# Mutating a helical minibinder against UPF0102 protein GP5015_1159

The surface that this binder covered on the bacterial UPF0102 protein GP5015_1159 comprised one face of a glutamine-rich helix, a neighbouring loop and strand, and the C-terminal tail. Hydrophobic side chains lay there among polar groups and accessible backbone. All structures and effects described here came from a prediction model, and real binding may differ.

Target sequence: MGELKEQLARRYLERQGLQHIDSNYNAPCGEIDLIMNEGNAALVFVEVRHRSQNRYGGAALSVDKRKQQRLQATAQHYLQAHPNRFASCRIDVIAIDGEQIRWIKNALDGF

Starting binder, 67 residues: QTPAEYWKKILKKVDKLIKKAAKISKAMLKAAKKYKKEIKKARKKGGSPALGNFLLNKLKQKIKQAQ

Predicted structure:
Amino acid sequence: MGELKEQLARRYLERQGLQHIDSNYNAPCGEIDLIMNEGNAALVFVEVRHRSQNRYGGAALSVDKRKQQRLQATAQHYLQAHPNRFASCRIDVIAIDGEQIRWIKNALDGF
Amino acid sequence: QTPAEYWKKILKKVDKLIKKAAKISKAMLKAAKKYKKEIKKARKKGGSPALGNFLLNKLKQKIKQAQ
């Protein structure tokens, strides 16, 4: 289910060189599936998407506006609540379709 | 770049965005001023550049969508 897909996404990102910080971060405003460290320089907030959450043609970036706002608010909540020295942060999407994993960096950059 | 230099630079960028927001609407101006308050609060609490940049980017996006 979602936990298995999140573990797949975590392992994929770890193979790409990222280090795990936290999973299933919850705040009153929303939740973040994974929080990762990229090179001790960037804090990466990760949304994991499944085929059942995607529509044809929009699978890779199928996060609606309300979900995007909740992800942004939750990321801000994390940054305010957890002292850190990261120079930057971003929100990425890991889209899982069967055995295929797609990593979309800065998936909400256009926001 | 020192923390003080970083925060001075980011707040200068915020002030420019406030001028843009004022030309758009009273609501956008109020929102931009709220972001300035949040950035000052982040500085006071010893917040990271990641938080400051995050807040600045949210303000930039809000203004871009309103234009």
């Amino acid at each position: 289910m979602g936990e298995l897909k999140e573990q797949l996404a975590r392992r994929y990102l770890e193979r790409q060189g990222l280090q795990h910080i936290d999973s299933n971060y919850n705040a009153p405003c929303g939740e973040i599936d994974l929080i990762m460290n990229e090179g001790n320089a960037a804090l990466v907030f990760v949304e994991v998407r499944h085929r059942s959450q995607n529509r044809y043609g929009g699978a890779a970036l199928s996060v609606d506006k309300r979900k995007q706002q909740r992800l942004q608010a939750t990321a801000q909540h994390y940054l305010q609540a957890h002292p850190n020295r990261f120079a930057s942060c971003r929100i990425d999407v890991i889209a899982i379709d069967g055995e295929q994993i797609r990593w979309i960096k800065n998936a909400l950059d256009g926001f | 770049q020192t923390p003080a230099e970083y925060w001075k630079k980011i707040l200068k960028k915020v002030d420019k965005l406030i001028k843009k927001a004022a030309k758009i609407s009273k609501a956008m101006l109020k929102a931009a001023k709220k972001y300035k308050k949040e950035i000052k609060k982040a500085r006071k609490k010893g917040g990271s550049p990641a938080l400051g940049n995050f807040l600045l980017n949210k303000l930039k996006q809000k203004i871009k969508q309103a234009q």

The binder met this surface through its third helix and the loop leading into it. Binder S48 hydrogen-bonded to target N84, P49 rested against target A87, and A50 made a backbone-to-backbone hydrogen bond with target F86. Binder N53 bonded to the backbone of A87. Binder L51, F54 and K58 faced the target helix, while Q61 reached G110 and F111 in the target's tail.

Each design carried one mutation in the binder and was compared with the parent sequence, meaning the best sequence up to that point.

## P49M

P49M gave a predicted loss of binding. The proline had leaned against target A87, and with methionine there the binder could no longer be placed reliably. Proline restricts the backbone and often suits the first turn of a helix, so its rigidity may have mattered as much as its contact.

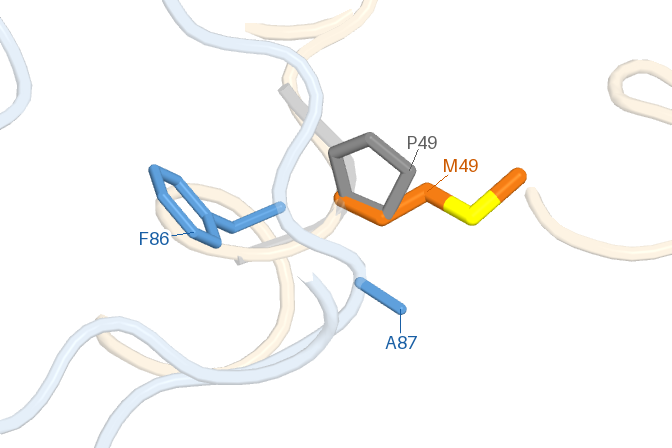
P49M near target F86 and A87, with the old side chain in gray, the new one in orange and target residues in blue. Only one of the repeated predictions is pictured each time, with dashes for its possible hydrogen bonds; the text goes by what most predictions agree on, which may be fewer bonds.

## A50L

A50L was predicted to diminish binding sharply. Alanine had nestled against target F86 and S88 while bonding to the F86 backbone, and the leucine design had no trustworthy binding mode. Two backbones that close leave little room, so leucine was probably too bulky.

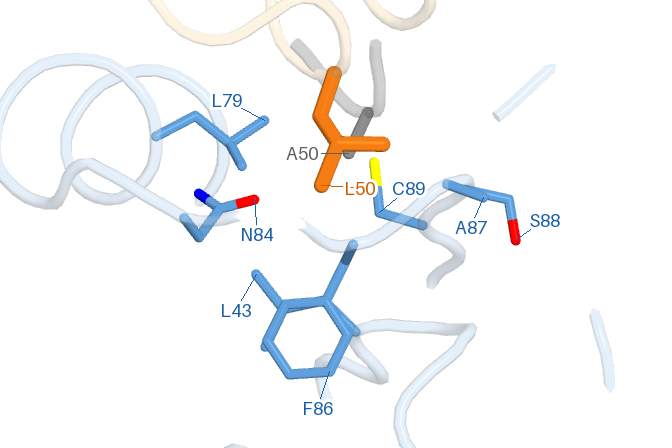
A50L among target L79, F86, A87, S88 and C89.

## N53I

The model predicted a loss for N53I. Asparagine had hydrogen-bonded to the backbone of target A87, which an isoleucine side chain cannot do. The new complex was too uncertain to interpret, but leaving that backbone group without a partner was a plausible cost.

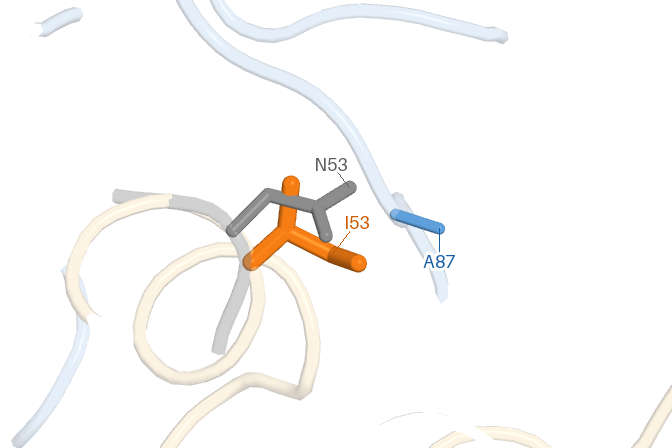
N53I beside target A87.

## L51V

L51V brought a large predicted loss. Leucine had lain against L79 and Q80 of the target helix, whereas the valine design found no dependable placement. Valine is shorter and branches next to the backbone, so it may have both fallen short of those residues and weakened the binder's helix.

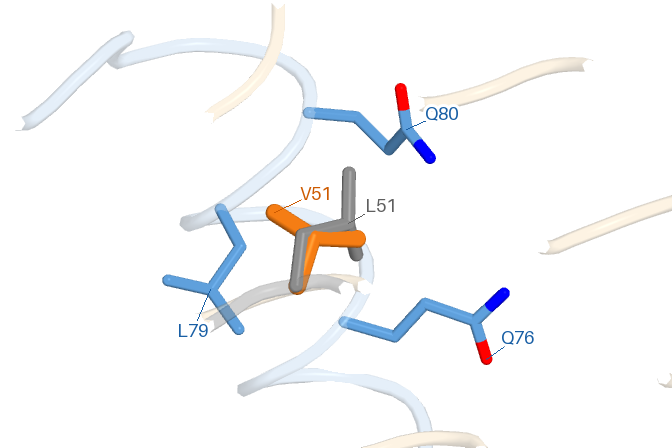
L51V facing target Q76, L79 and Q80.

## A50K

With A50K, predicted binding fell steeply. The snug fit of alanine against target F86 and S88 gave way to an uncertain complex. Lysine is more flexible than leucine, but it still adds length, and here it would probably have brought a charge into a cramped, largely nonpolar spot.

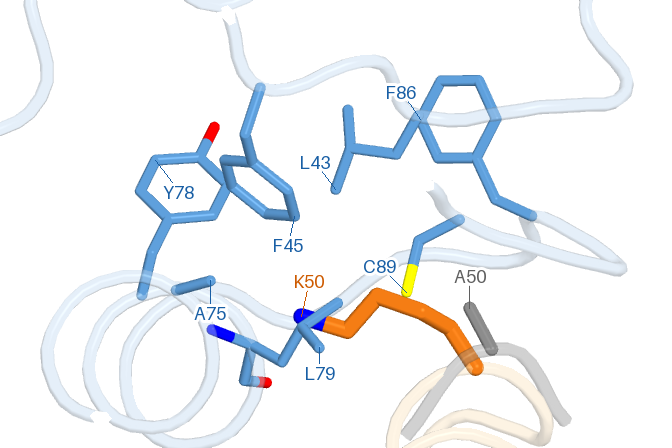
A50K laid onto the earlier design's pose, with target F45, A75, Y78, L79, F86 and C89.

## K58M

K58M was predicted to boost binding greatly. Lysine had hydrogen-bonded to target Q76; methionine gave up that bond and settled against target Q72 and F111. Binder N57 also came into contact with F111, and binder Q61 gained a hydrogen bond to Q72.

An exposed lysine hydrogen bond is often worth little, because water competes for it. Methionine has similar reach without the charge, and covering the aromatic ring of F111 was probably a better use of the position. This design became the parent sequence.

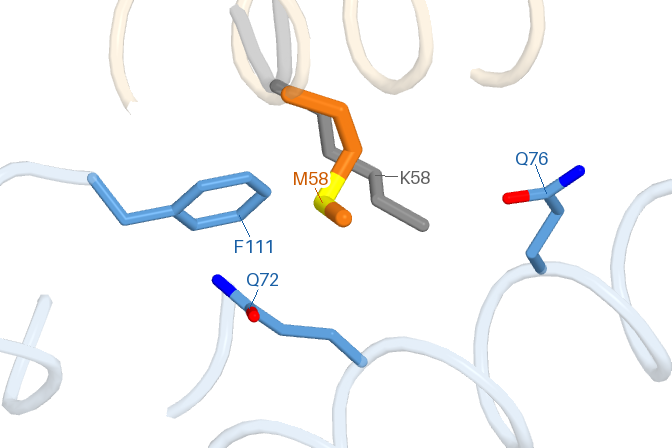
K58M with target Q72, Q76 and F111.

## L55V

A large predicted loss followed L55V. In the new parent sequence, leucine rested on target Q76, which valine only grazed. Binder Q61 picked up a hydrogen bond to the backbone of target D109, but that did not compensate. Shorter reach and valine's lower preference for helices were both likely contributors.

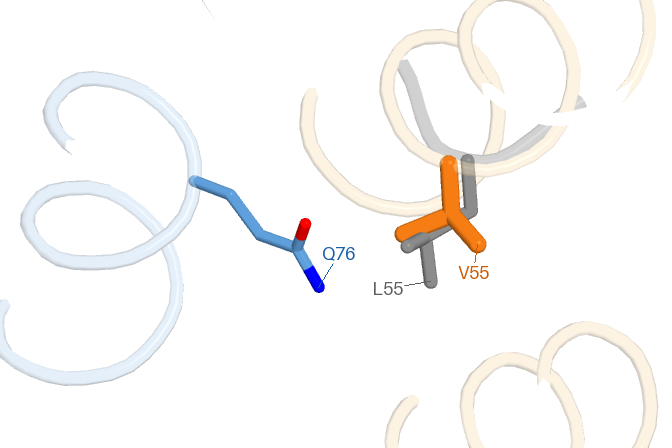
L55V beside target Q76.

## F54M

F54M was predicted to diminish binding substantially. The phenylalanine had touched target Q72, A75, Q76, L79, C89 and F111, bridging helix, strand and tail. Methionine kept most of these but let go of Q72 and L79.

The change also spread along the binder. Although N57 gained contact with target G110, M58 lost Q72 and F111, and Q61 lost its bond to Q72. The broad, rigid ring apparently helped seat its neighbours in a way that a flexible chain could not.

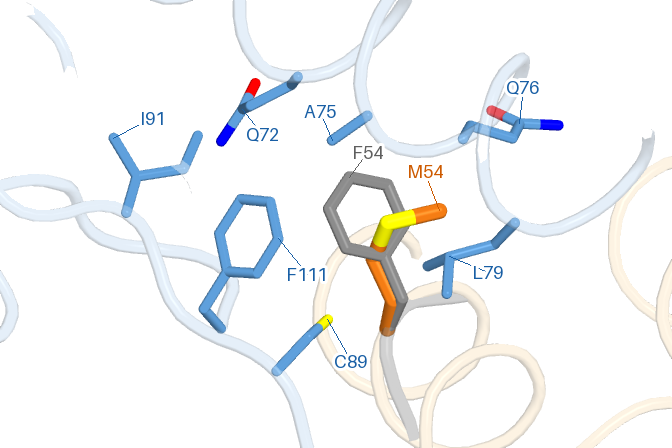
F54M among target Q72, A75, Q76, L79, C89 and F111.

## A50H

For A50H the prediction was a heavy loss. In this parent sequence, alanine touched target C89 as well as F86 and S88, and still made its backbone bond. Histidine left the binder's position unresolved, most likely because a ring could not fit the space occupied by a methyl group.

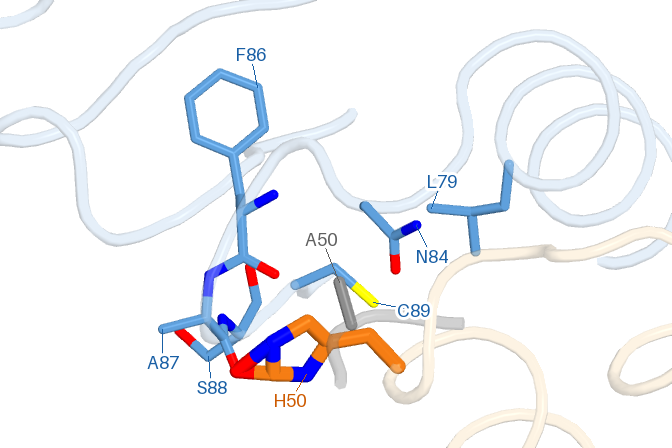
A50H near target L79, F86, S88 and C89.

## F54S

F54S weakened predicted binding severely. Serine removed the ring that had spanned the site from target L79 to F111, and no credible complex emerged. A small hydroxyl side chain would presumably leave that hydrophobic surface uncovered.

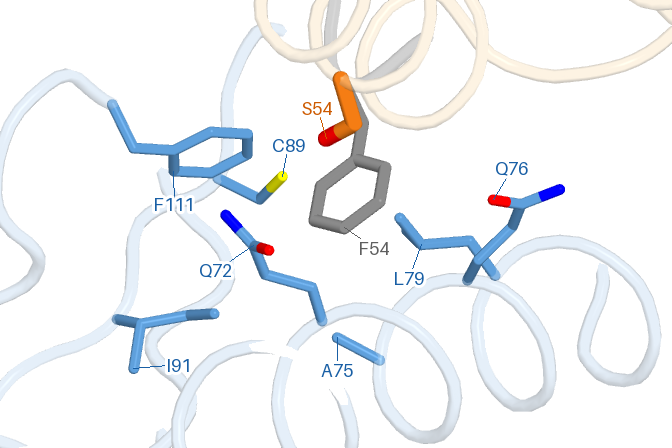
F54S laid onto the earlier design's pose, with target Q72, A75, Q76, L79, C89 and F111.

## F54Y

F54Y also produced a large predicted loss. Tyrosine kept the ring that had contacted target A75, L79, C89 and F111, yet the model could not settle on a binding mode. The added hydroxyl may have clashed or been buried without a partner, suggesting that both shape and nonpolar character mattered here.

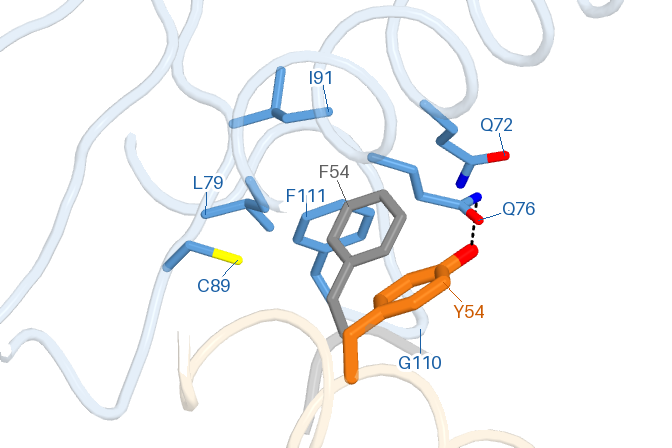
F54Y with target Q72, Q76, L79, C89 and F111.

## L51H

L51H yielded a predicted gain. Histidine lay against target L79 and Q80, just as leucine had, and the contact changes came elsewhere. Binder Y6, in the first helix, reached target A87. Binder N53 traded its bond to the A87 backbone for one to the C89 backbone and came against S88. Meanwhile, binder A50 lost contact with target C89, and L55 with Q76.

Histidine offers more reach than valine and more polarity than leucine, which may suit a spot between a leucine and a glutamine. The gain may also have come from a small reseating of the binder; its local contacts alone did not explain it. The parent sequence now carried K58M+L51H.

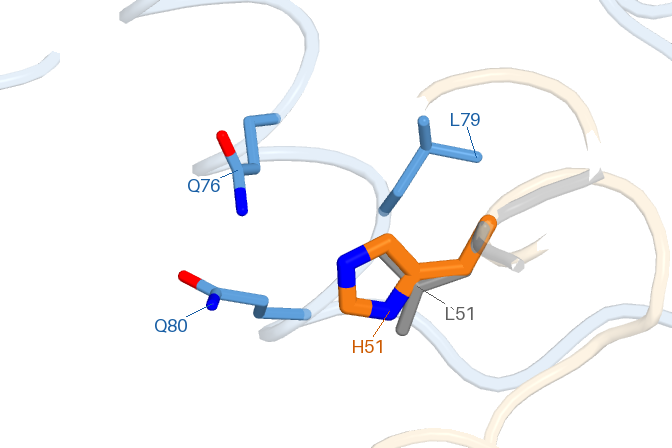
L51H facing target Q76, L79 and Q80.

## Q61M

Q61M was predicted to diminish binding. Glutamine had been hydrogen-bonding to target Q72 and to the backbone of D109. Methionine stayed in contact with both residues but made neither bond. Unlike position 58, this site seemed to need a polar tip to link the target's helix and tail.

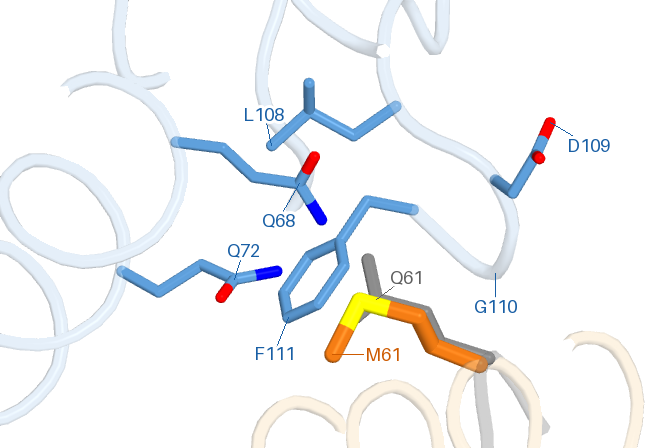
Q61M with target Q72, D109, G110 and F111.

## A50R

A50R came with a steep predicted loss. Alanine had retained its backbone bond to target F86 and its fit against S88, while arginine left no reliable placement. Since hydrophobic, aromatic and charged replacements had all fared similarly, size was the simplest explanation.

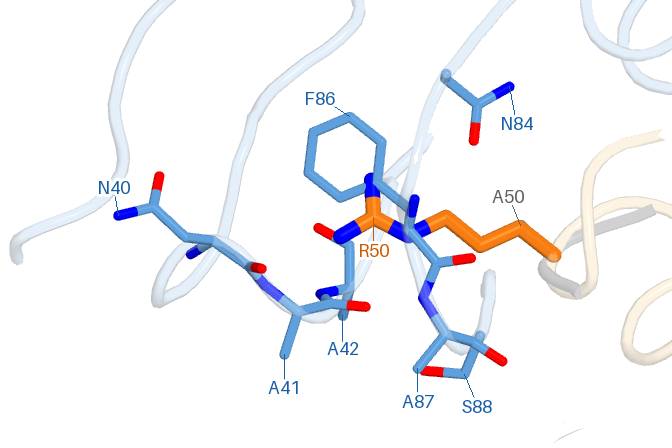
A50R laid onto the earlier design's pose, with target N84, F86, A87 and S88.

## P49V

Predicted binding dropped markedly with P49V. Proline had still been touching target A87, and the valine complex was too doubtful to read. Valine is close to proline in size and is also nonpolar, so this result, together with P49M, pointed toward the backbone constraint as the useful feature.

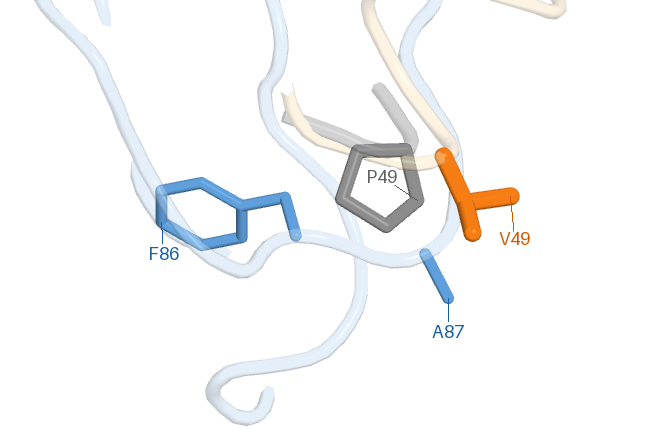
P49V beside target F86 and A87.

## F54Y

On the K58M+L51H parent sequence, F54Y was again predicted to diminish binding greatly. Phenylalanine had kept the same target neighbours, including A75, L79, C89 and F111, and tyrosine again gave no convincing complex. The histidine at position 51 apparently had not made the site any more tolerant of a hydroxyl.

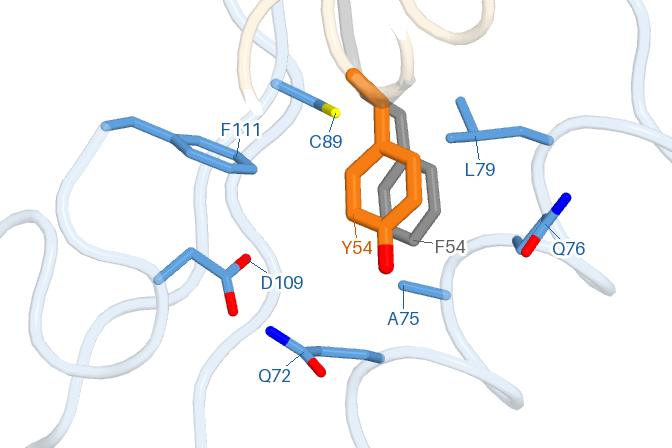
F54Y among target Q72, A75, Q76, L79, C89 and F111.

## Y6R

Y6R led to a predicted loss. Tyrosine had rested against target A87, whereas arginine hydrogen-bonded to that residue's backbone. Binder S48 exchanged its original contacts with target N84 for a backbone-to-backbone bond, touched R85 and bonded to the F86 backbone. Binder P49 lost its contact with A87. The new polar contacts seemingly did not repay the loss of close packing around that alanine.

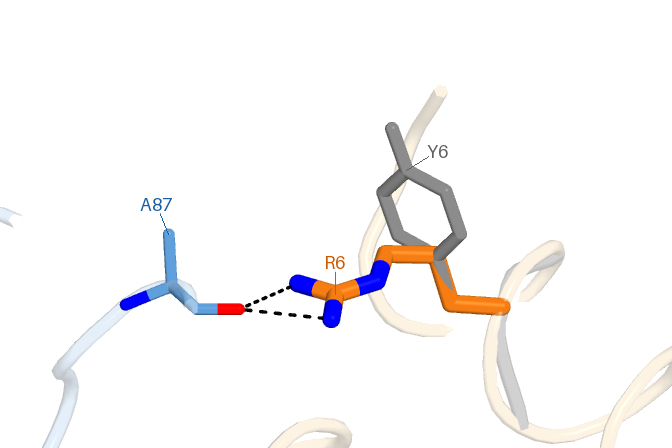
Y6R beside target A87, with the old binder laid onto the new pose.

## The final design and the target's preferences

The best design was K58M+L51H, with a large predicted gain over the starting binder and a confidently modelled interface.

Final sequence: QTPAEYWKKILKKVDKLIKKAAKISKAMLKAAKKYKKEIKKARKKGGSPAHGNFLLNMLKQKIKQAQ

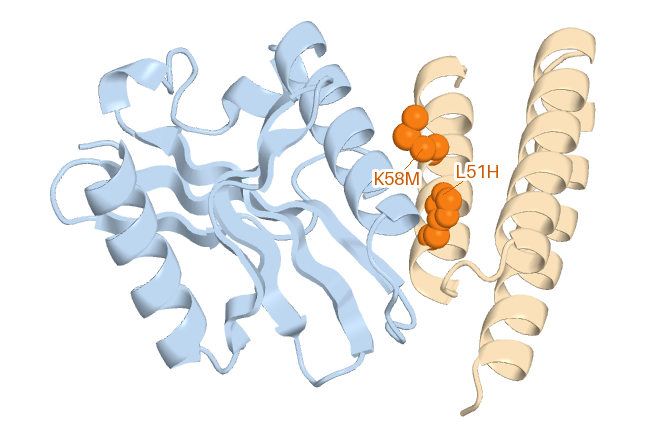
The whole final complex, with the target in pale blue, the binder in pale orange and the side chains that differ from the start as orange spheres.

At the centre of the interface, the predictions favored phenylalanine at binder position 54, bridging target A75, L79, C89 and F111. Methionine, serine and tyrosine were all much poorer. One turn along the helix, they favored methionine over lysine at 58, against target Q72 and F111.

At the target's F86 to S88 segment, they favored a close approach, with proline at binder position 49 to start the helix and alanine at 50 to let the backbones meet. Tyrosine at 6 suited target A87 better than arginine did. Along the target helix, histidine did best at 51, against L79 and Q80, and leucine beat valine at 55.

Polar side chains were preferred where they reached the target's backbone, as binder N53 did at C89 and Q61 did at D109. In the final model, binder S48 also bonded to target N84, N57 bonded to the C89 backbone and K64 formed a salt bridge with D109, although those positions were never mutated.

The predictions argued against added bulk at 50, replacing the proline at 49, valine at 51 or 55, altering the ring at 54, and hydrophobic replacements for the hydrogen-bonding side chains at 53 and 61.